How does a small helical protein grip a site made largely of loops, where aromatic rings and other greasy side chains lie among charged groups? It has to cover the nonpolar surface without leaving buried charges unpaired. That is the problem posed by this lactadherin-like protein from Valvatida, and our binder is a 90-residue minibinder. All structures and binding effects here are model predictions, and experiments might show otherwise.

Target sequence: MKQAMRERLRRCPERMVLGPNEKRQRLVDVEDGPTEPGPTTVESLTPMGDSTTPKTLTESEPTTFECAKPMPLGTEDGTIPDERFSASSSYPSTCCPAKAARLNGNLRWAPATDPDSWIEVDLGESTVVSGVITQGDTYSNLFYVTNYKVAYQKQPSSDLLHVTDGNGNIKMFTANTDNTTPVTNLFDENVLATVVRIEPIAWSGGVRLRLELLGCRRD

Starting binder: SSKELLKFLSKILEPFFDFLRKEVGIEKKDAEEILARLLEVFIRLVRRGRSSKARFNGLARFGEDVFEKLGLSSKAFNEFMAFVKKELEK

Predicted complex (target, then binder):
Amino acid sequence: MKQAMRERLRRCPERMVLGPNEKRQRLVDVEDGPTEPGPTTVESLTPMGDSTTPKTLTESEPTTFECAKPMPLGTEDGTIPDERFSASSSYPSTCCPAKAARLNGNLRWAPATDPDSWIEVDLGESTVVSGVITQGDTYSNLFYVTNYKVAYQKQPSSDLLHVTDGNGNIKMFTANTDNTTPVTNLFDENVLATVVRIEPIAWSGGVRLRLELLGCRRD
Amino acid sequence: SSKELLKFLSKILEPFFDFLRKEVGIEKKDAEEILARLLEVFIRLVRRGRSSKARFNGLARFGEDVFEKLGLSSKAFNEFMAFVKKELEK
């Protein structure tokens, strides 16, 4: 290691103070984040063959949910307020909190660590959800999610379920190929959800996400 | 390793310091603080045994935050990160 370079850096004055936000950023405590986890494709399994309804011994719950004209549920237009967004983590800067993840917005969500990250939207009520629209970064063309899974809860604090393909396998969605172009993914079957979670599984550069949900509200 | 740290200092940090000072016009004290924090990020990733991809991604998160706060173009940031990637892959 060059001694002259180490000595030069040691002689840097400590008088420069970054703002409180830069001091509180974990600039030296950055976690790993792979650009692309192992599998990049969605595999289908054999169809389960869902025949007509079995005999009802108890009152049956619906297995399909009607939404003939899916509409934006309100991340972009502000119908879903900021406090209904949450995430596994956020990079500690004004750029990147969960509430910044609004489609076509000026900011974006970025986690503190990319692997095992997620963002959630609480819809405030049980809602038929038909799909997701995603975008990547607002600043750089290097950063966007290329594949994700969708999880959801029927009621707050209930079991976390995953959106499946029509055969009961967890659906792996193919998402963005650049940072700006919205990509719409419709579910094979609508779900009834109060909370929707996006789980990135592959990305270019790092996780940066903006989103909108598609579905039908009751009324 | 010491070899990786020397390479980072000489091939990435020195040119970046010159860029910040000469092209962006940042005062010496501010440029030195940015480099010190970049070095701290890289050292910590090396000490934790993080992969080359994780080191790149960690530098990219900090670098994006810096470039955006300085009002630098996304093109300038993308070119800088392409340069970093090329140098780290050598």
């Amino acid at each position: 290691m060059k001694q002259a370079m180490r000595e030069r850096l040691r002689r840097c004055p400590e008088r420069m103070v970054l703002g409180p936000n830069e001091k509180r950023q974990r600039l030296v405590d950055v976690e790993d984040g792979p650009t692309e986890p192992g599998p990049t494709t969605v595999e289908s399994l054999t169809p389960m063959g869902d025949s007509t309804t079995p005999k009802t011994l108890t009152e049956s719950e619906p297995t399909t949910f009607e939404c003939a004209k899916p509409m934006p549920l309100g991340t972009e237009d502000g119908t879903i307020p900021d406090e209904r967004f949450s995430a596994s983590s956020s990079y500690p800067s004004t750029c990147c909190p969960a509430k910044a993840a609004r489609l076509n917005g000026n900011l974006r969500w970025a986690p503190a660590t990319d692997p095992d990250s997620w963002i959630e939207v609480d819809l405030g009520e049980s809602t038929v959800v038909s799909g997701v629209i995603t975008q990547g970064d607002t600043y750089s063309n290097l950063f966007y999610v290329t594949n994700y899974k969708v999880a959801y809860q029927k009621q707050p604090s209930s079991d976390l379920l995953h959106v499946t393909d029509g055969n009961g396998n967890i659906k792996m969605f193919t998402a963005n190929t650049d940072n700006t172009t919205p990509v719409t993914n419709l579910f094979d079957e609508n779900v009834l959800a109060t909370v929707v979670r996006i789980e990135p599984i592959a990305w270019s550069g790092g996780v940066r996400l903006r989103l909108e949900l598609l579905g039908c509200r009751r009324d | 390793s010491s070899k990786e740290l020397l390479k980072f200092l000489s091939k990435i940090l020195e040119p970046f310091f010159d860029f910040l000072r000469k092209e962006v016009g940042i005062e010496k004290k501010d440029a030195e603080e940015i480099l010190a924090r970049l070095l701290e990020v890289f050292i910590r990733l090396v000490r934790r045994g993080r992969s080359s991809k994780a080191r790149f991604n960690g530098l990219a998160r900090f670098g994006e935050d810096v470039f955006e706060k300085l009002g630098l173009s996304s093109k300038a940031f993308n070119e800088f990160m392409a340069f970093v990637k090329k140098e780290l892959e050598k």

Each mutant is built on and compared with the reference, the best design so far, which at first is the starting binder.

Q: What does p.Arg44Phe, in the binder's second helix, do?

A: The prediction is essentially unchanged, and the reference stays. Arg44 rests against target Val28, whereas the phenylalanine finds no lasting partner. The binder shifts and its Phe56 meets target Leu142, which may offset the lost contact.

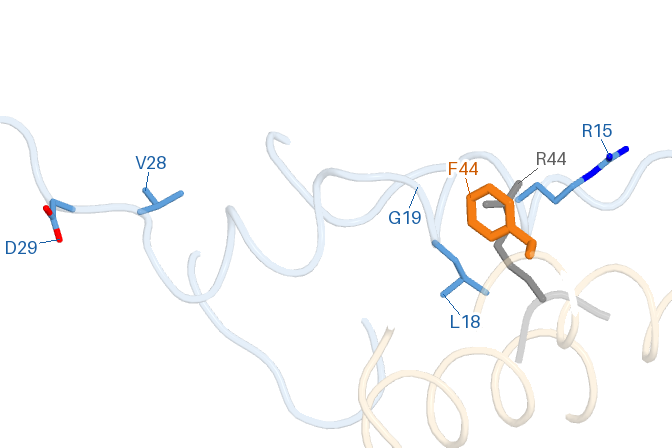
The p.Arg44Phe change, old side chain gray and new orange, with target Leu18, Val28 and Asp29 in blue. These views use one predicted model apiece and draw its polar contacts as dashes; the description keeps to bonds found in a majority of the models.

Q: How does p.Leu6Val + p.Glu64Tyr + p.Phe77Thr fare?

A: It brings a large predicted loss. In the reference, binder Glu64 pairs with target Arg108 and Arg208, binder Phe77 covers target Tyr139, Ser140, Leu142 and Phe143, and binder Leu6 has no stable contact. The mutant cannot be placed reliably. Losing either the charge or the ring could be responsible.

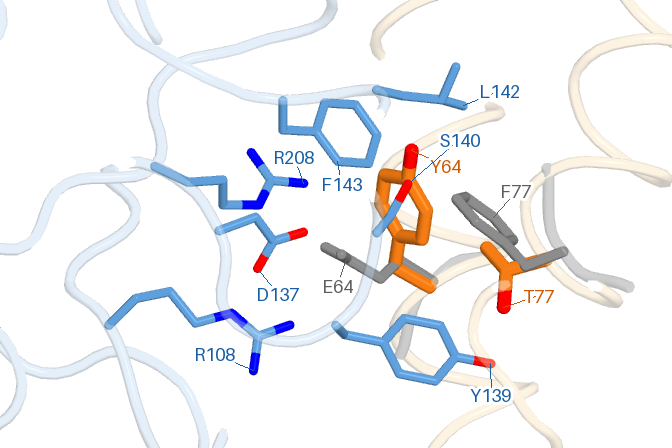
The p.Glu64Tyr and p.Phe77Thr changes on the reference pose, near target Arg108, Tyr139, Phe143 and Arg208.

Q: And p.Arg61Phe + p.Ser73Met + p.Ser74Trp?

A: This mutant comes out far behind in the prediction, with no dependable pose. Binder Arg61 normally lies against target Tyr91 and hydrogen-bonds to the backbone of target Ala112, while both serines hydrogen-bond with target Tyr139, Ser73 through its backbone. Bulky hydrophobic replacements may disrupt this polar fit, though none can be blamed individually.

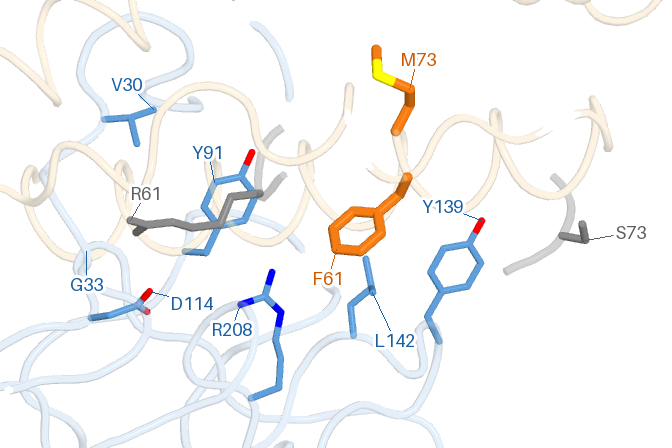
The p.Arg61Phe and p.Ser73Met changes on the reference pose, with target Tyr91, Asp114 and Tyr139.

Q: What follows from p.Ala60Val, in the third helix?

A: The modelled interface deteriorates. Valine touches target Phe143 just as alanine does, but the binder moves, separating its Arg37 from target Leu18 and its Met81 from target Leu142. The branched side chain probably needs more room than this spot offers.

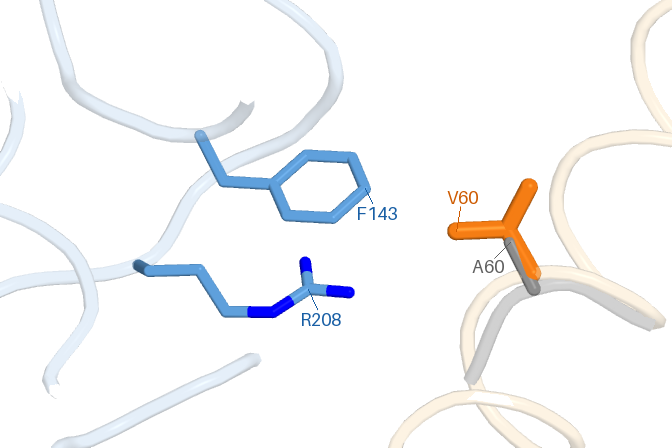
The p.Ala60Val change beside target Phe143 and Arg208, with the old binder laid onto the new pose.

Q: Does reversing a first-helix charge with p.Glu14Lys matter?

A: The mutant ties in silico and is not kept. Neither side chain holds on to the target. In a shifted pose, binder Glu27 pairs with target Arg6 and binder Leu70 meets target Met5, so added contacts need not mean a better prediction.

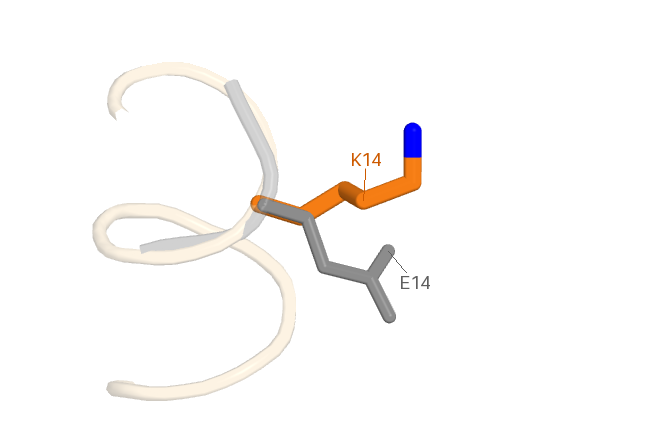
The p.Glu14Lys change, with no target residue near enough to draw.

Q: What about p.Ala60Gln + p.Asp65Glu + p.Ser74Thr?

A: The combination is predicted to impair binding severely. The original binder residues all engage target rings: Ala60 meets Phe143, Ser74 meets Tyr139, and Asp65 meets Tyr91 while hydrogen-bonding to target Ser93. Every replacement is larger, so crowding is plausible, but there is no trustworthy pose to confirm it.

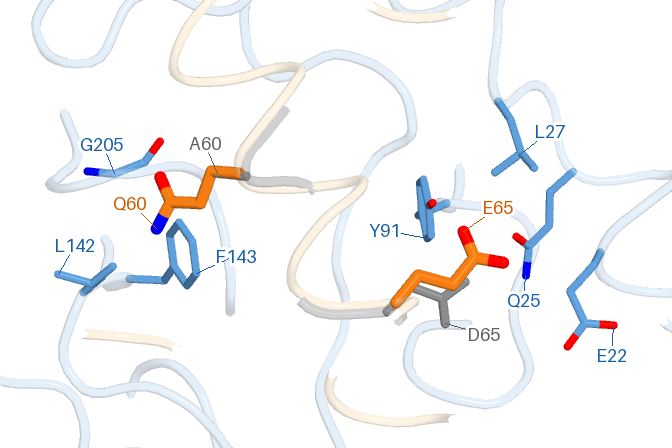
The p.Asp65Glu and p.Ala60Gln changes on the reference pose, near target Leu27, Tyr91 and Phe143.

Q: What happens with p.Glu64Tyr alone, in the third helix?

A: It underperforms badly in silico, and no convincing complex emerges. Binder Glu64 lies against target Tyr139 and Phe143 and bridges target Arg108 and Arg208. Tyrosine would relieve repulsion from target Asp137, but it cannot balance the arginines, which seems to matter more. This change alone could account for the loss in the earlier mutant containing it.

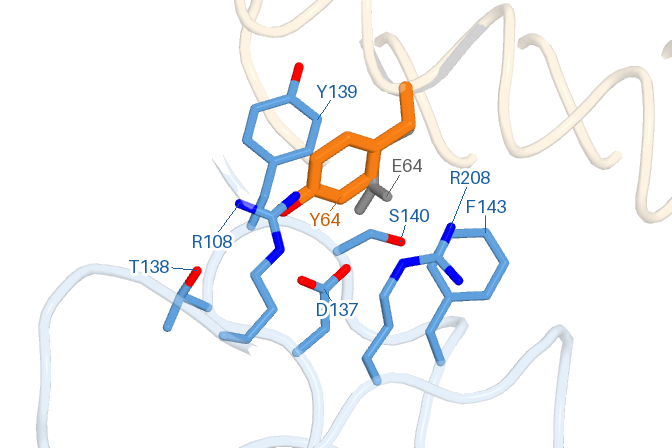
The p.Glu64Tyr change on the reference pose, among target Arg108, Asp137, Tyr139, Phe143 and Arg208.

Q: Where does p.Glu33Trp + p.Asn57Glu + p.Asn78Ala land?

A: Far behind in the prediction, with its placement uncertain. In the reference, binder Glu33 leans on target Met16 and Leu18, binder Asn57 grazes target Gly205, and binder Asn78 hydrogen-bonds to target Ser140 and Asn141. An alanine side chain cannot make such bonds, but the other changes may contribute too.

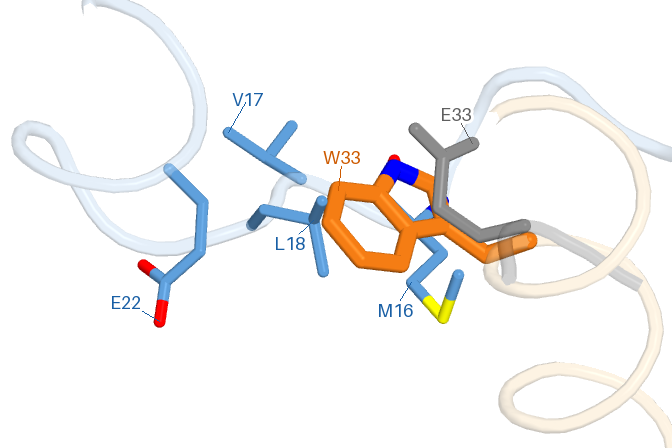
The p.Glu33Trp change on the reference pose, beside target Met16, Val17, Leu18 and Glu22.

Q: What would you expect from p.Arg37Glu + p.Arg61Tyr + p.Ser74Phe?

A: The predicted loss is large, and the pose unresolved. The changes replace binder Arg37, which touches target Leu18, and again put rings at the positions facing target Tyr91 and Tyr139. The repetition suggests that binder position 61 or 74 tolerates aromatics poorly, although neither is tested alone.

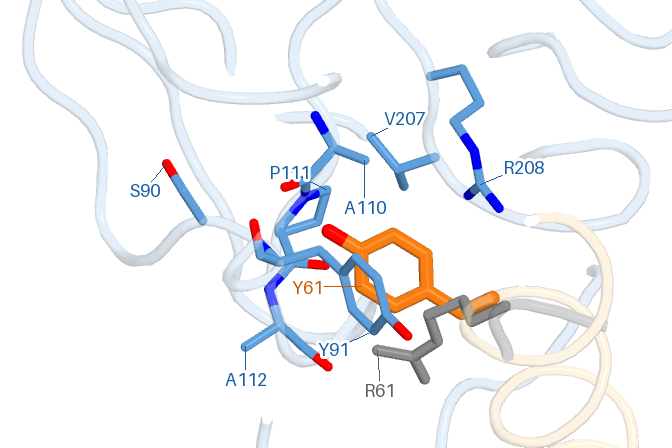
The p.Arg61Tyr change on the reference pose, near target Tyr91, Ala112 and Arg208.

Q: What would you expect from p.Asn57Tyr, in the third helix?

A: The modelled interface improves greatly, and this mutant becomes the reference. Where asparagine only brushes target Gly205, tyrosine lies against both it and target Leu142. Glycine leaves its backbone exposed, which probably suits a flat ring. As the binder resettles, its Phe56 reaches target Leu142, its Arg61 trades target Tyr91 for Phe143, its Leu70 backbone hydrogen-bonds to target Arg8, and its Arg37 leaves target Leu18.

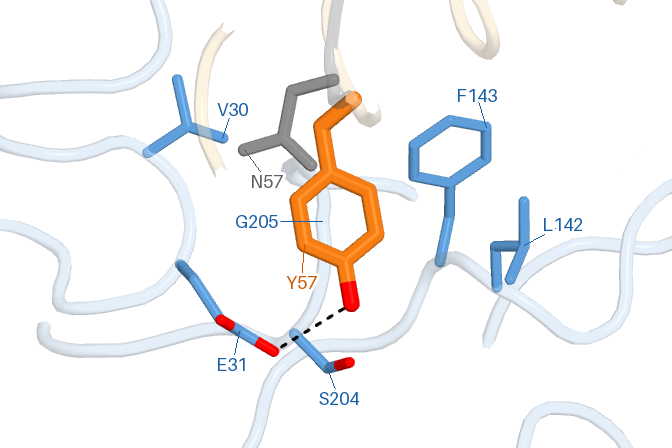
The p.Asn57Tyr change in the new pose, with target Leu142, Phe143, Ser204 and Gly205.

Q: How does p.Arg44Tyr + p.Leu70Asp + p.Asn78His compare?

A: It underperforms heavily in silico and docks differently. Binder Leu70 sits against target Met5, Arg8 and Leu9, whereas aspartate merely skims target Leu142. Binder His78 loses the asparagine's hydrogen bonds to target Ser140 and Asn141, and binder residue 44 moves from target Leu18 to Pro20. Putting a charge on a greasy patch may be part of the cost.

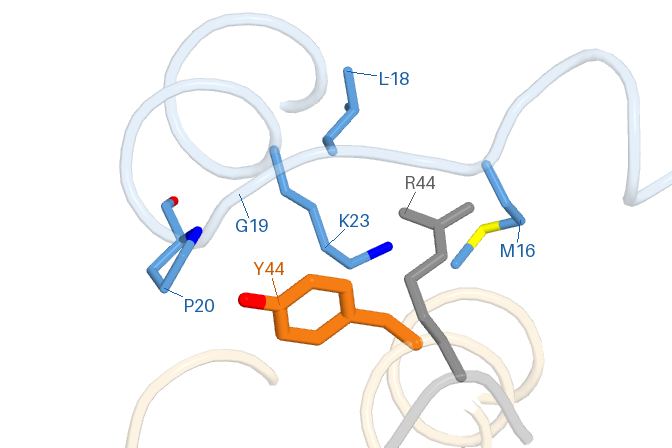
The p.Arg44Tyr change in the new pose, near target Leu18, Gly19 and Pro20.

Q: What does adding a hydroxyl do, through p.Phe77Tyr in the fourth helix?

A: It is predicted to improve binding, and joins Tyr57 in the reference. The ring still covers target Tyr139 and Ser140 and now also hydrogen-bonds to that serine, which likely explains the gain. Binder Asn78 adds a hydrogen bond to the backbone of target Tyr139, although some contacts go, including a salt bridge between binder Asp30 and target Arg6.

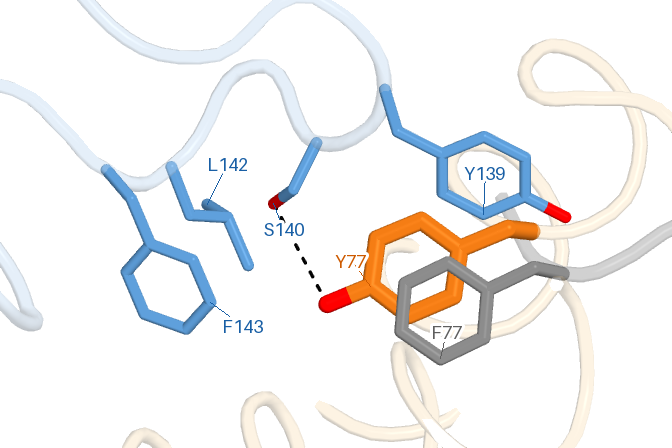
The p.Phe77Tyr change in the new pose, with target Tyr139, Ser140, Leu142 and Phe143.

Q: And p.Glu40Thr, in the second helix?

A: Predicted binding holds level, so Glu40 stays. Neither residue engages the target consistently, and a new contact between binder Asp65 and target Leu27 makes no evident difference.

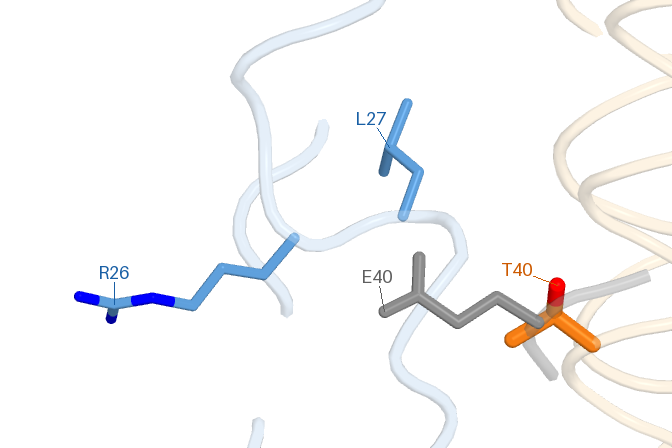
The p.Glu40Thr change near target Arg26 and Leu27.

Q: Suppose we make p.Tyr77Asp?

A: That gives a predicted loss, and tyrosine is retained. Aspartate still touches target Tyr139 but neither covers nor hydrogen-bonds to target Ser140, and binder Asn78 loses its bond to the Tyr139 backbone. Polarity alone apparently cannot replace the reach and surface of a ring.

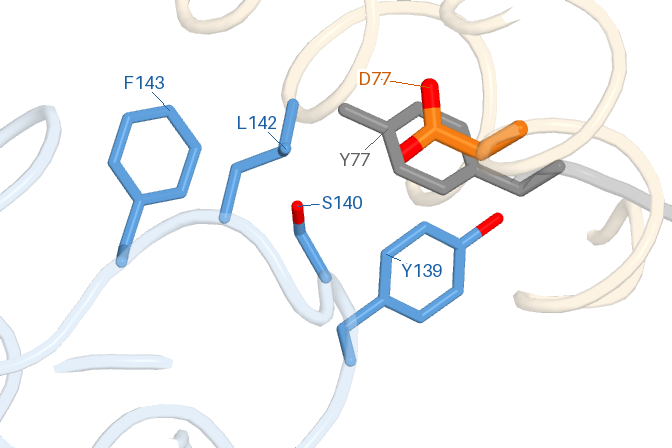
The p.Tyr77Asp change beside target Tyr139 and Ser140.

Q: What comes of p.Tyr57Lys?

A: Predicted binding is sharply impaired, and the reference stands. Tyrosine rests on target Gly205, while the lysine mutant has no reliable placement. A flexible, charged chain presumably lacks the broad face this spot favors, which also fits the poorer showing of asparagine and of the mutant carrying glutamate here.

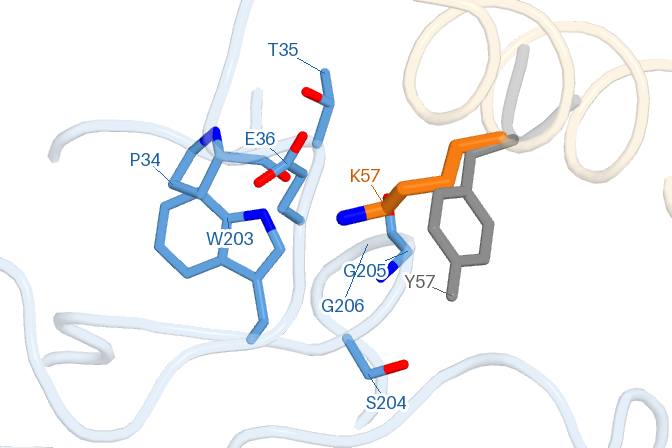
The p.Tyr57Lys change on the reference pose, near target Trp203, Ser204 and Gly205.

Q: How does p.Leu9Tyr + p.Ile12Glu + p.Phe62Glu fare?

A: It comes out ahead in the prediction and becomes the reference. None of the old residues has a lasting target contact. Now binder Tyr9 lies against target Arg8, Leu9 and Cys12 and hydrogen-bonds to the Arg8 backbone, while binder Glu12 touches target Met5 and forms a salt bridge with Arg8. Binder Glu62 only grazes target Leu27 and Tyr91, and binder Leu5 and Phe8 reach target Met16. Recruiting the first helix probably helps, but the credit cannot be divided among the changes.

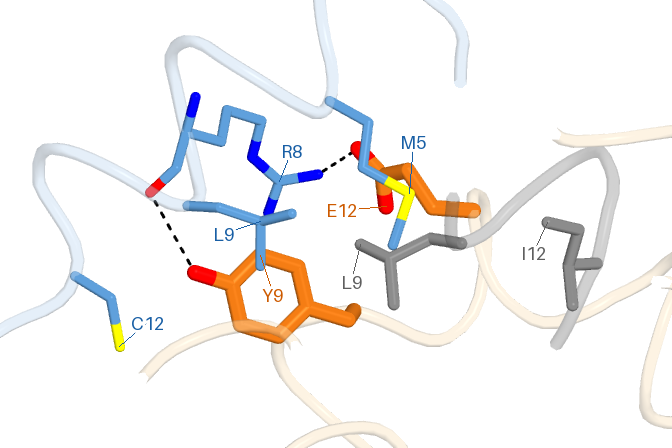
The p.Leu9Tyr and p.Ile12Glu changes in the new pose, with target Met5, Arg8, Leu9 and Cys12.

This mutant is the best of the series. It carries p.Leu9Tyr + p.Ile12Glu + p.Asn57Tyr + p.Phe62Glu + p.Phe77Tyr, far outperforms the start in silico, and has a confidently modelled interface.

Final binder: SSKELLKFYSKELEPFFDFLRKEVGIEKKDAEEILARLLEVFIRLVRRGRSSKARFYGLAREGEDVFEKLGLSSKAYNEFMAFVKKELEK

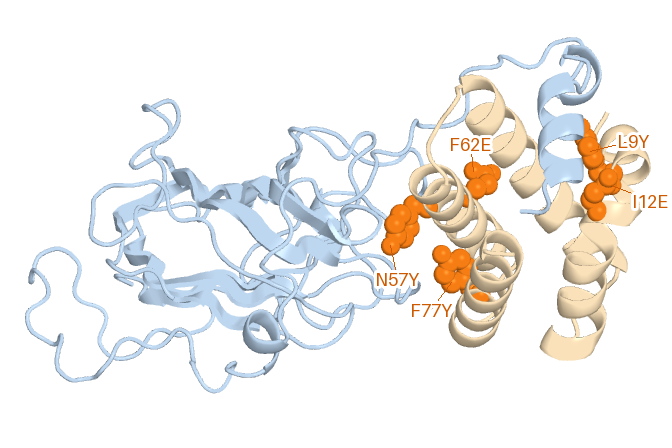
The final complex, target pale blue and binder pale orange, with side chains that differ from the start as orange spheres.

What, then, does this target want? The predictions favor an acid at binder position 64 to pair with target Arg108 and Arg208, a flat ring at 57 against target Gly205, and a hydrogen-bonding ring at 77 over target Tyr139 and Ser140. They also favor a small residue at 60, facing target Phe143.

With less certainty, since the evidence comes from combined changes, they favor binder Tyr9 and Glu12 against the target helix bearing Arg8, along with keeping binder Arg61, Ser74 and Asn78. They argue against removing the charge at 64, swapping the rings at 57 or 77 for charged side chains, and adding bulk at 60 or, probably, at 74.